The target is a DUF3850 domain-containing protein from Candidatus Woesearchaeota archaeon.

Target sequence: MFDVRYKGLRIEITLAACRESMSENIDLNDVVEILEDGYDCGTGKRKKGIVERCLRKGNKVFKTVVAQTSVRYLDGFQEDVWRLIHVGKFTYSRKHKRRE

Starting minibinder sequence: MEFSEEEFMRLIEIFANPEGRQKAIRAAERLIEAFKRSPEFTEEEYREFERLILNAFWELYSFFKRRRKKLERERKKKR

Modelled complex:
């Protein structure tokens, strides 16, 4: 668990994403599964270093958003990590087209 | 002294239900706020402690959820 990686980088969490994780019951292993086995589901433009992945399980879609960032430790060491920005789940709907 | 299966299941149960998860994240928030009120640390030290505490709580949550699933699988195999 503590050395779980995606594409060679550790995953760390923000407070906001931690609240979402515990509310939705989506843990670190679920996040890795969504990242590894999911599909790209970002809307339109993609910011550099941002990865948005979705994984459908039955009638639910699980989503995670991570950003590649650098962490500098007090002892001077630096590493690149995935910062988990958002996790969530929603019910799949084929009728959710936007109307004007 | 050994931890019984019952004691281990009580630790797991904290994270197994929504109320336990909410209490755990509130406890993490309170600890983070207590560190931020300490006059002894720099802003960089506060940020590193916050990151450390937050990720530790998230990793503990993930560990207990995985352990609960493992125990449930083992129980089913013995039937």
């Amino acid at each position: 668990m503590f050395d779980v990686r995606y594409k060679g980088l550790r995953i760390e969490i923000t407070l906001a994403a931690c609240r979402e994780s515990m509310s939705e019951n989506i843990d670190l292993n679920d996040v890795v599964e969504i990242l590894e086995d999911g599909y790209d589901c970002g809307t339109g433009k993609r910011k550099k270093g941002i990865v948005e992945r979705c994984l459908r399980k039955g009638n639910k879609v699980f989503k995670t958003v991570v950003a590649q960032t650098s962490v500098r430790y007090l002892d001077g060491f630096q590493e690149d990590v995935w910062r988990l920005i958002h996790v969530g789940k929603f019910t799949y709907s084929r009728k959710h087209k936007r109307r004007e | 002294m050994e931890f019984s299966e019952e004691e281990f299941m009580r630790l797991i149960e904290i994270f197994a239900n929504p109320e336990g998860r909410q209490k755990a994240i509130r406890a993490a928030e309170r600890l983070i706020e207590a560190f931020k009120r300490s006059p002894e640390f720099t802003e960089e030290e506060y940020r590193e402690f916050e990151r450390l505490i937050l990720n530790a709580f998230w990793e503990l949550y993930s560990f207990f959820k995985r352990r609960r699933k493992k125990l449930e699988r083992e129980r089913k195999k013995k039937r």

All structures and binding outcomes here were computed, and none was measured.

The first step put leucine in place of Phe57, in the binder's third helix, and predicted affinity increased. The phenylalanine had only grazed the target's Met22, whereas leucine packed against it, suggesting that a branched aliphatic side chain fitted better than a flat ring. This became the best design so far.

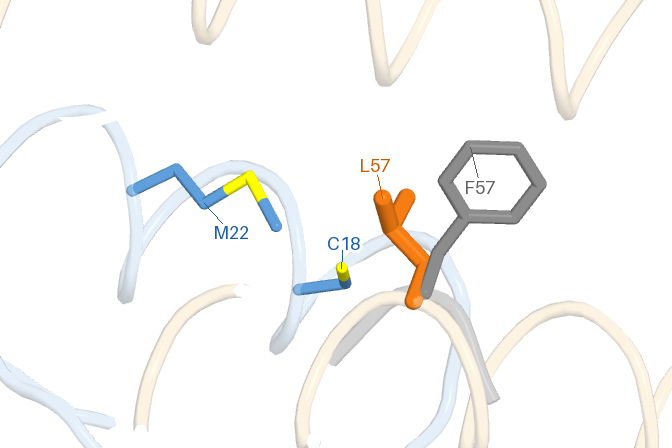
Leucine (orange) in place of Phe57 (gray), with target Cys18 and Met22 (blue). Each close-up shows one of several predicted models, with close polar atoms joined by dashes; the text follows the consensus of the predictions, so the two can differ.

Serine in place of Arg21, phenylalanine in place of Glu45 and alanine in place of Leu54 together ranked far lower and were discarded. Arg21, in the second helix, had touched target Asn25 and hydrogen-bonded to the backbone of target Met22, and serine did neither. The other two positions kept their partners, making the lost arginine a plausible but unproven cause.

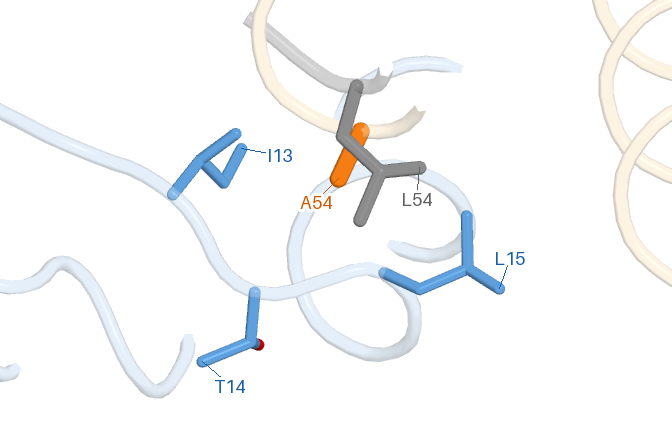
Alanine in place of Leu54, with target Ile13, Thr14 and Leu15.

Glutamine in place of Glu29, with isoleucine in place of both Asn55 and Glu59, was predicted to be neutral and was not kept. Position 29 traded a salt bridge with target Arg19 for a hydrogen bond, and position 55 lost its bond to the backbone of target Ile13. Neither original interaction appeared indispensable.

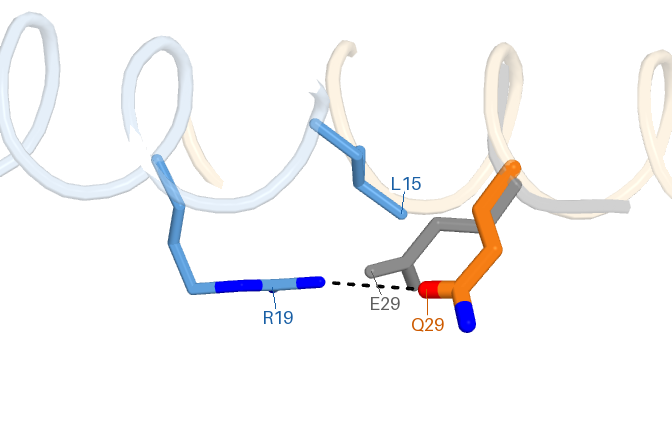
Glutamine in place of Glu29, with target Leu15 and Arg19.

With tyrosine in place of Arg21, lysine in place of Glu29 and alanine in place of Glu45, predicted affinity decreased sharply. The backbone bond to target Met22 vanished again, Lys29 brought positive charge close to target Arg19, and Ala45 scarcely reached target Leu74. Any of these could have contributed.

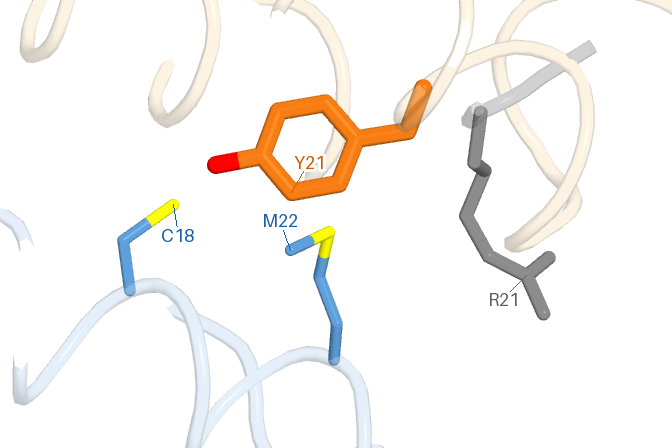
Tyrosine in place of Arg21, with target Cys18 and Met22, the old binder overlaid on the new pose.

Lysine in place of Tyr61 was expected to reduce affinity. It preserved the hydrogen bonds to target Asn25 and the backbone of target Ile26, but lost the ring's packing against Ile26 and Asp27. Hydrogen bonds alone were apparently not enough at this third-helix position.

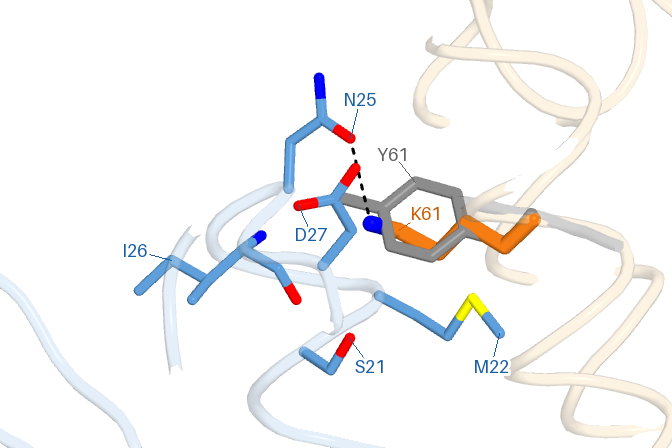
Lysine in place of Tyr61, with target Met22, Asn25, Ile26 and Asp27.

Threonine in place of Ser62 left predicted affinity about the same and was not adopted. Both side chains hydrogen-bonded to the backbone of target Leu28, and threonine, larger by a methyl group, also packed against that residue without evident benefit.

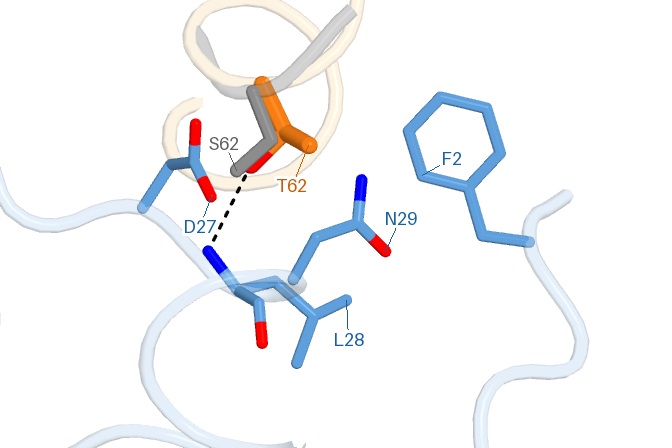
Threonine in place of Ser62, with target Asp27 and Leu28.

The next step put valine in place of Leu54 and leucine in place of Tyr61, and it ranked higher, becoming the best design so far. Val54 kept target Leu15 and exchanged Thr14 for Ile13 and Cys18. Leu61 gave up the tyrosine's hydrogen bonds but, unlike lysine, packed against both Met22 and Asp27 of the target. Nearby, binder Trp58 gained a bond to the backbone of target Ile26. Better nonpolar fit may explain the gain, though neither mutation was tested alone.

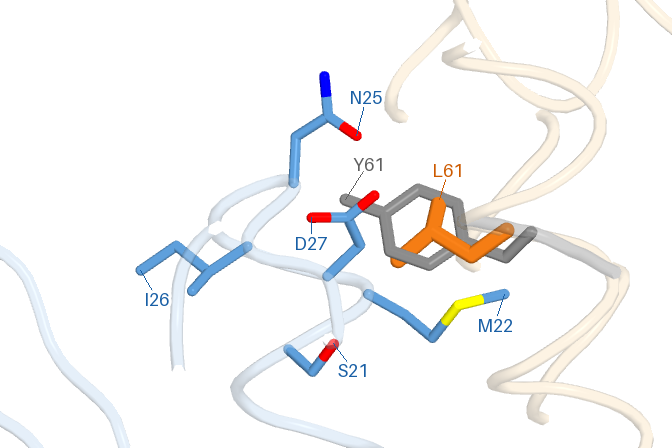
Leucine in place of Tyr61, with target Met22, Asn25, Ile26 and Asp27.

Proline in place of Arg21 was predicted to be strongly deleterious. It still touched target Met22 but lost the backbone bond and the contact with target Asn25. This isolated the position's importance, although proline might also have disturbed the helix.

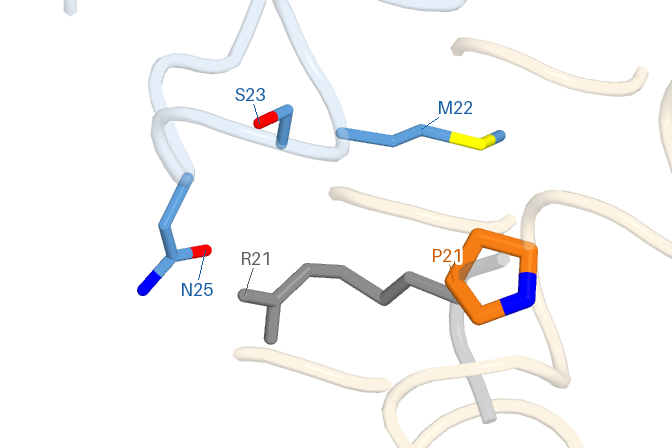
Proline in place of Arg21, with target Met22, Ser23 and Asn25.

Isoleucine in place of Leu57 ranked about level, so leucine stayed. Both isomers rested against target Met22, which seemed to accept either aliphatic shape.

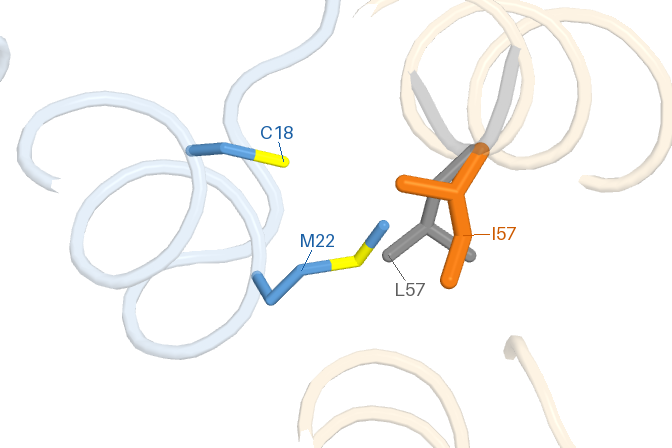
Isoleucine in place of Leu57, with target Cys18 and Met22.

Proline in place of Glu50 was predicted to be neutral and was set aside. A marginal contact with target Leu15 disappeared, as did binder Glu48's bond to the backbone of target Leu74, so both probably contributed little.

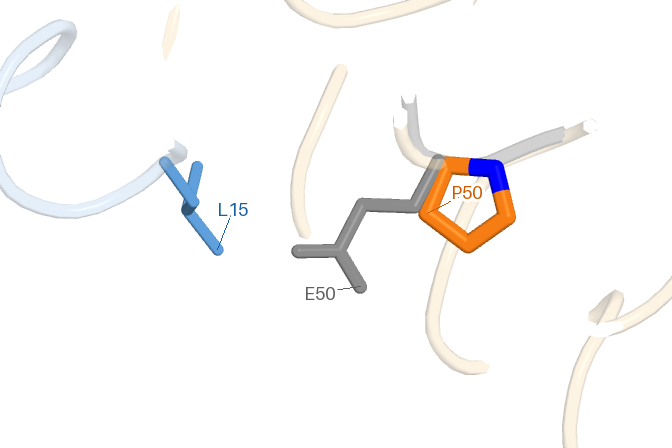
Proline in place of Glu50, with target Leu15.

A design with glycine in place of Gln22, serine in place of Ala24 and glutamate in place of Lys65 was expected to be a much weaker binder. Position 65 lost its salt bridge to target Asp30. Binder positions 22 and 24 had little or no target contact, but glycine and serine favor helices less than the residues they replaced and may have loosened the second helix.

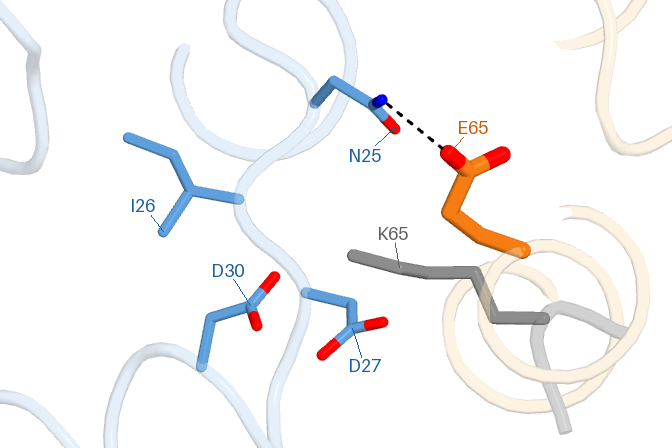
Glutamate in place of Lys65, with target Asn25, Asp27 and Asp30.

Serine in place of Val54, aspartate in place of Glu59 and glutamate in place of Lys65 left predicted affinity essentially unchanged and were not retained. Ser54 only brushed the valine's former partners, while Asp59 picked up target Phe2. The salt bridge to target Asp30 was lost here too, so its loss alone probably did not explain the previous step.

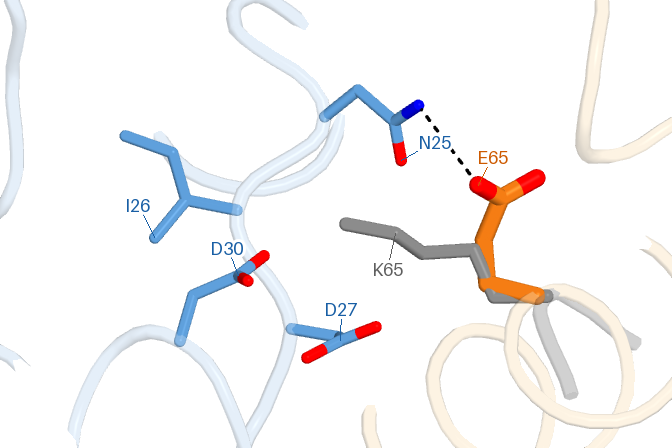
Glutamate in place of Lys65, beside target Asn25, Ile26, Asp27 and Asp30.

Alanine in place of Ile53 ranked far lower. Neither residue made lasting contact with the target, yet binder Arg21 lost its bond to target Met22, and binder Ile25 lost target Cys18. Ile53 may have braced the binder internally, holding the second helix in position.

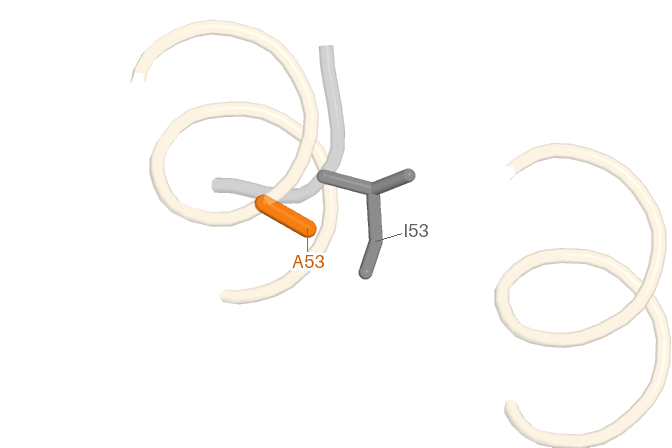
Alanine in place of Ile53, with no target residue near enough to draw.

Histidine in place of Glu50, phenylalanine in place of Trp58 and threonine in place of Ser62 were together expected to enhance affinity, and formed the new best design so far. His50 packed against target Leu15, which glutamate had hardly reached. Phe58 shed the tryptophan's hydrogen bonds but stayed against the target's hydrophobic Ile13, Leu28 and Leu84. Thr62 added packing with target Met1 and Leu28. Because threonine alone had been neutral earlier, the gain probably involved the other mutations or the combination.

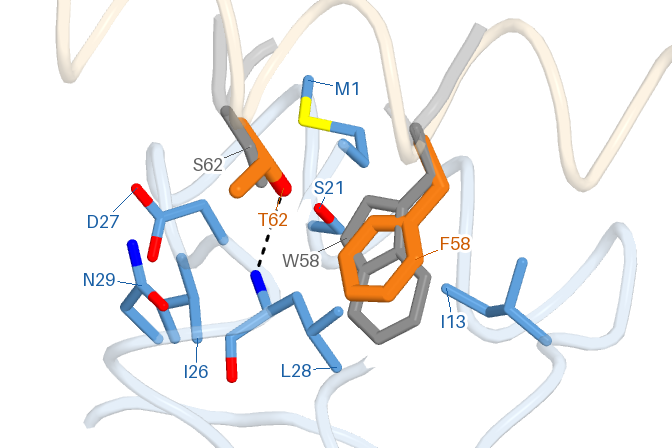
Phenylalanine in place of Trp58 and threonine in place of Ser62, with target Met1, Ile13, Ser21, Asp27 and Leu28.

Glutamate in place of Phe15, threonine in place of Asn55 and valine in place of Thr62 greatly decreased predicted affinity. Previously, Phe15 in the first helix had touched target Met22, while Asn55 and Thr62 had hydrogen-bonded to the target's backbone. The variant could not be placed reliably on the target, so its contacts offered no explanation.

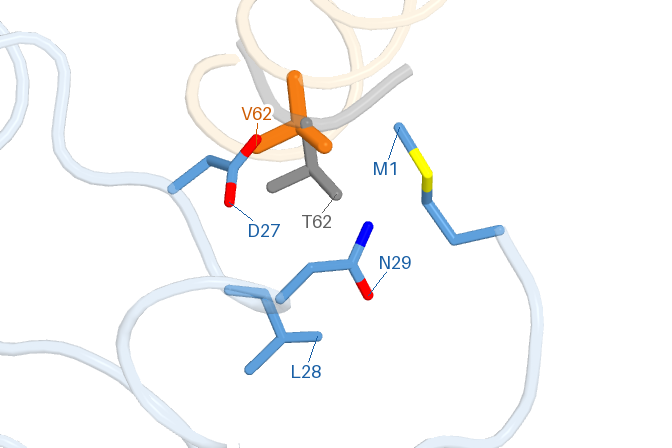
Valine in place of Thr62, overlaid on the earlier design's pose, with target Met1, Asp27 and Leu28.

Isoleucine in place of Arg21 and methionine in place of Leu61 ranked much lower. Both original residues had packed against target Met22, but the new binding arrangement was too uncertain to interpret. Isoleucine's side chain cannot hydrogen-bond, which fitted the earlier results at position 21 without clearing the methionine.

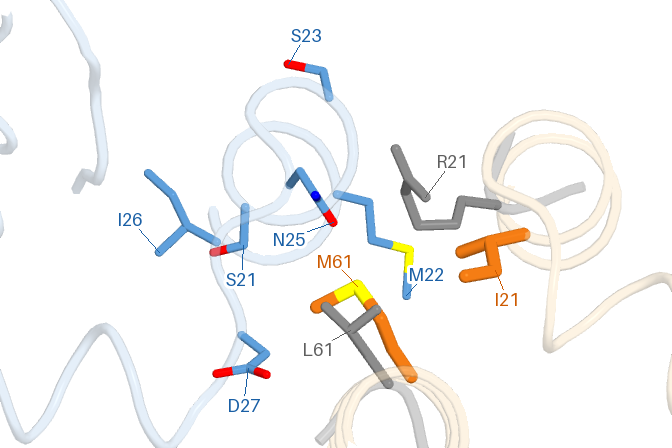
Methionine in place of Leu61 and isoleucine in place of Arg21, with target Met22, Asn25 and Asp27.

Arginine in place of Glu59, lysine in place of Arg75 and asparagine in place of Arg79 were predicted to be neutral and were dropped. Position 59 left target Met1 and bonded to the backbone of target Ile11, a gain perhaps offset by repulsion from target Arg10. The other two positions lay outside the interface.

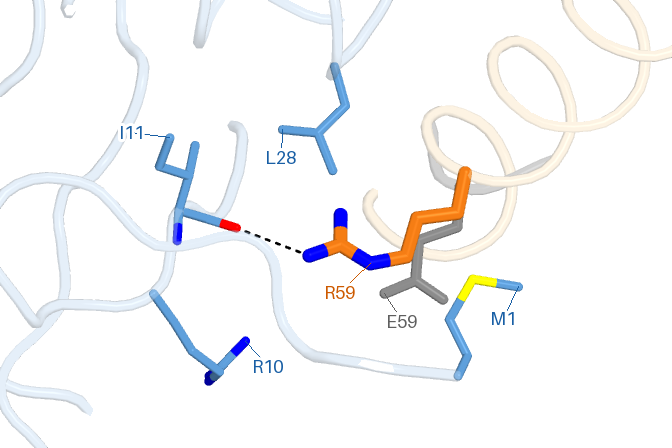
Arginine in place of Glu59, with target Met1, Arg10 and Ile11.

Lysine in place of Glu40 ranked about the same and was not kept. This binder loop position did not engage the target with either charge.

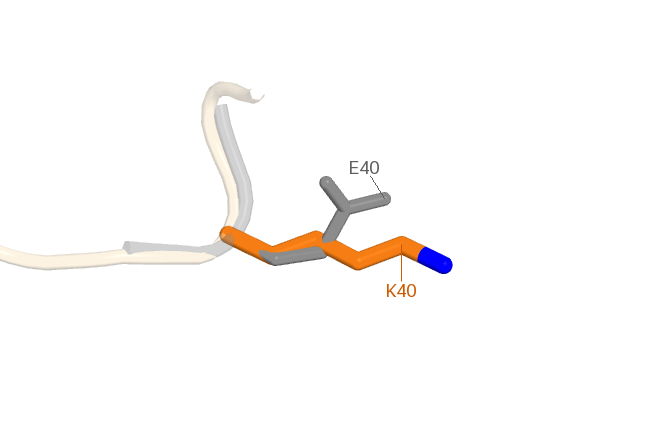
Lysine in place of Glu40, with no target residue near enough to draw.

Glutamate in place of Arg51, phenylalanine in place of Asn55 and tyrosine in place of Arg66 were expected to reduce affinity greatly. Arg51 had lain against target Val71 and Tyr73, whereas Glu51 sat near the like charge of target Glu12. Phe55 lost the backbone bond to target Ile13, and Tyr66 lost target Phe2. Since losing that bond had been tolerated before, repulsion and lost packing seemed likelier causes.

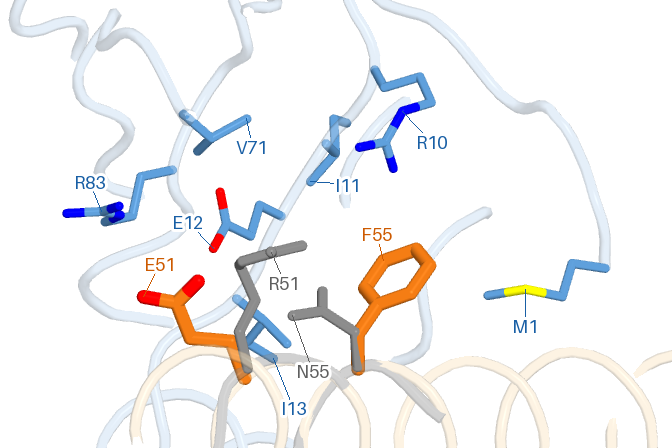
Phenylalanine in place of Asn55 and glutamate in place of Arg51, with target Glu12, Ile13 and Val71.

The best design overall carried the new residues His50, Val54, Leu57, Phe58, Leu61 and Thr62. It ranked far higher than the start, and its interface was predicted with confidence.

Final sequence: MEFSEEEFMRLIEIFANPEGRQKAIRAAERLIEAFKRSPEFTEEEYREFHRLIVNALFELLTFFKRRRKKLERERKKKR

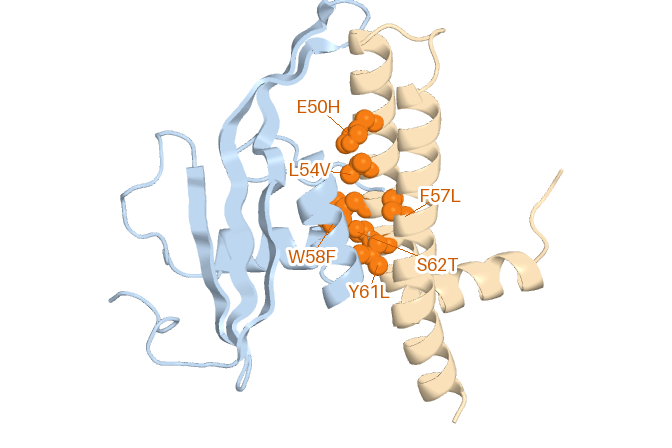
The final complex, with the target pale blue, the binder pale orange and the mutated side chains as orange spheres.

Against this target, the predictions favored a third helix presenting moderately sized nonpolar side chains: valine at 54 against target Ile13, Leu15 and Cys18, leucine or isoleucine at 57 and leucine at 61 against target Met22, and phenylalanine at 58 against target Ile13, Leu28 and Leu84. Histidine at 50 extended this face, though only the gain at 57 was isolated. The favored designs also reached the target's backbone through arginine at 21 and a small hydroxyl side chain at 62, and kept isoleucine at 53 behind the interface.

The predictions argued against replacing binder Arg21, shrinking Ile53 or putting lysine at 61. Less certainly, because the mutations came in groups, they disfavored helix-weakening residues in the second helix, positive charge facing target Arg19 and negative charge facing target Glu12.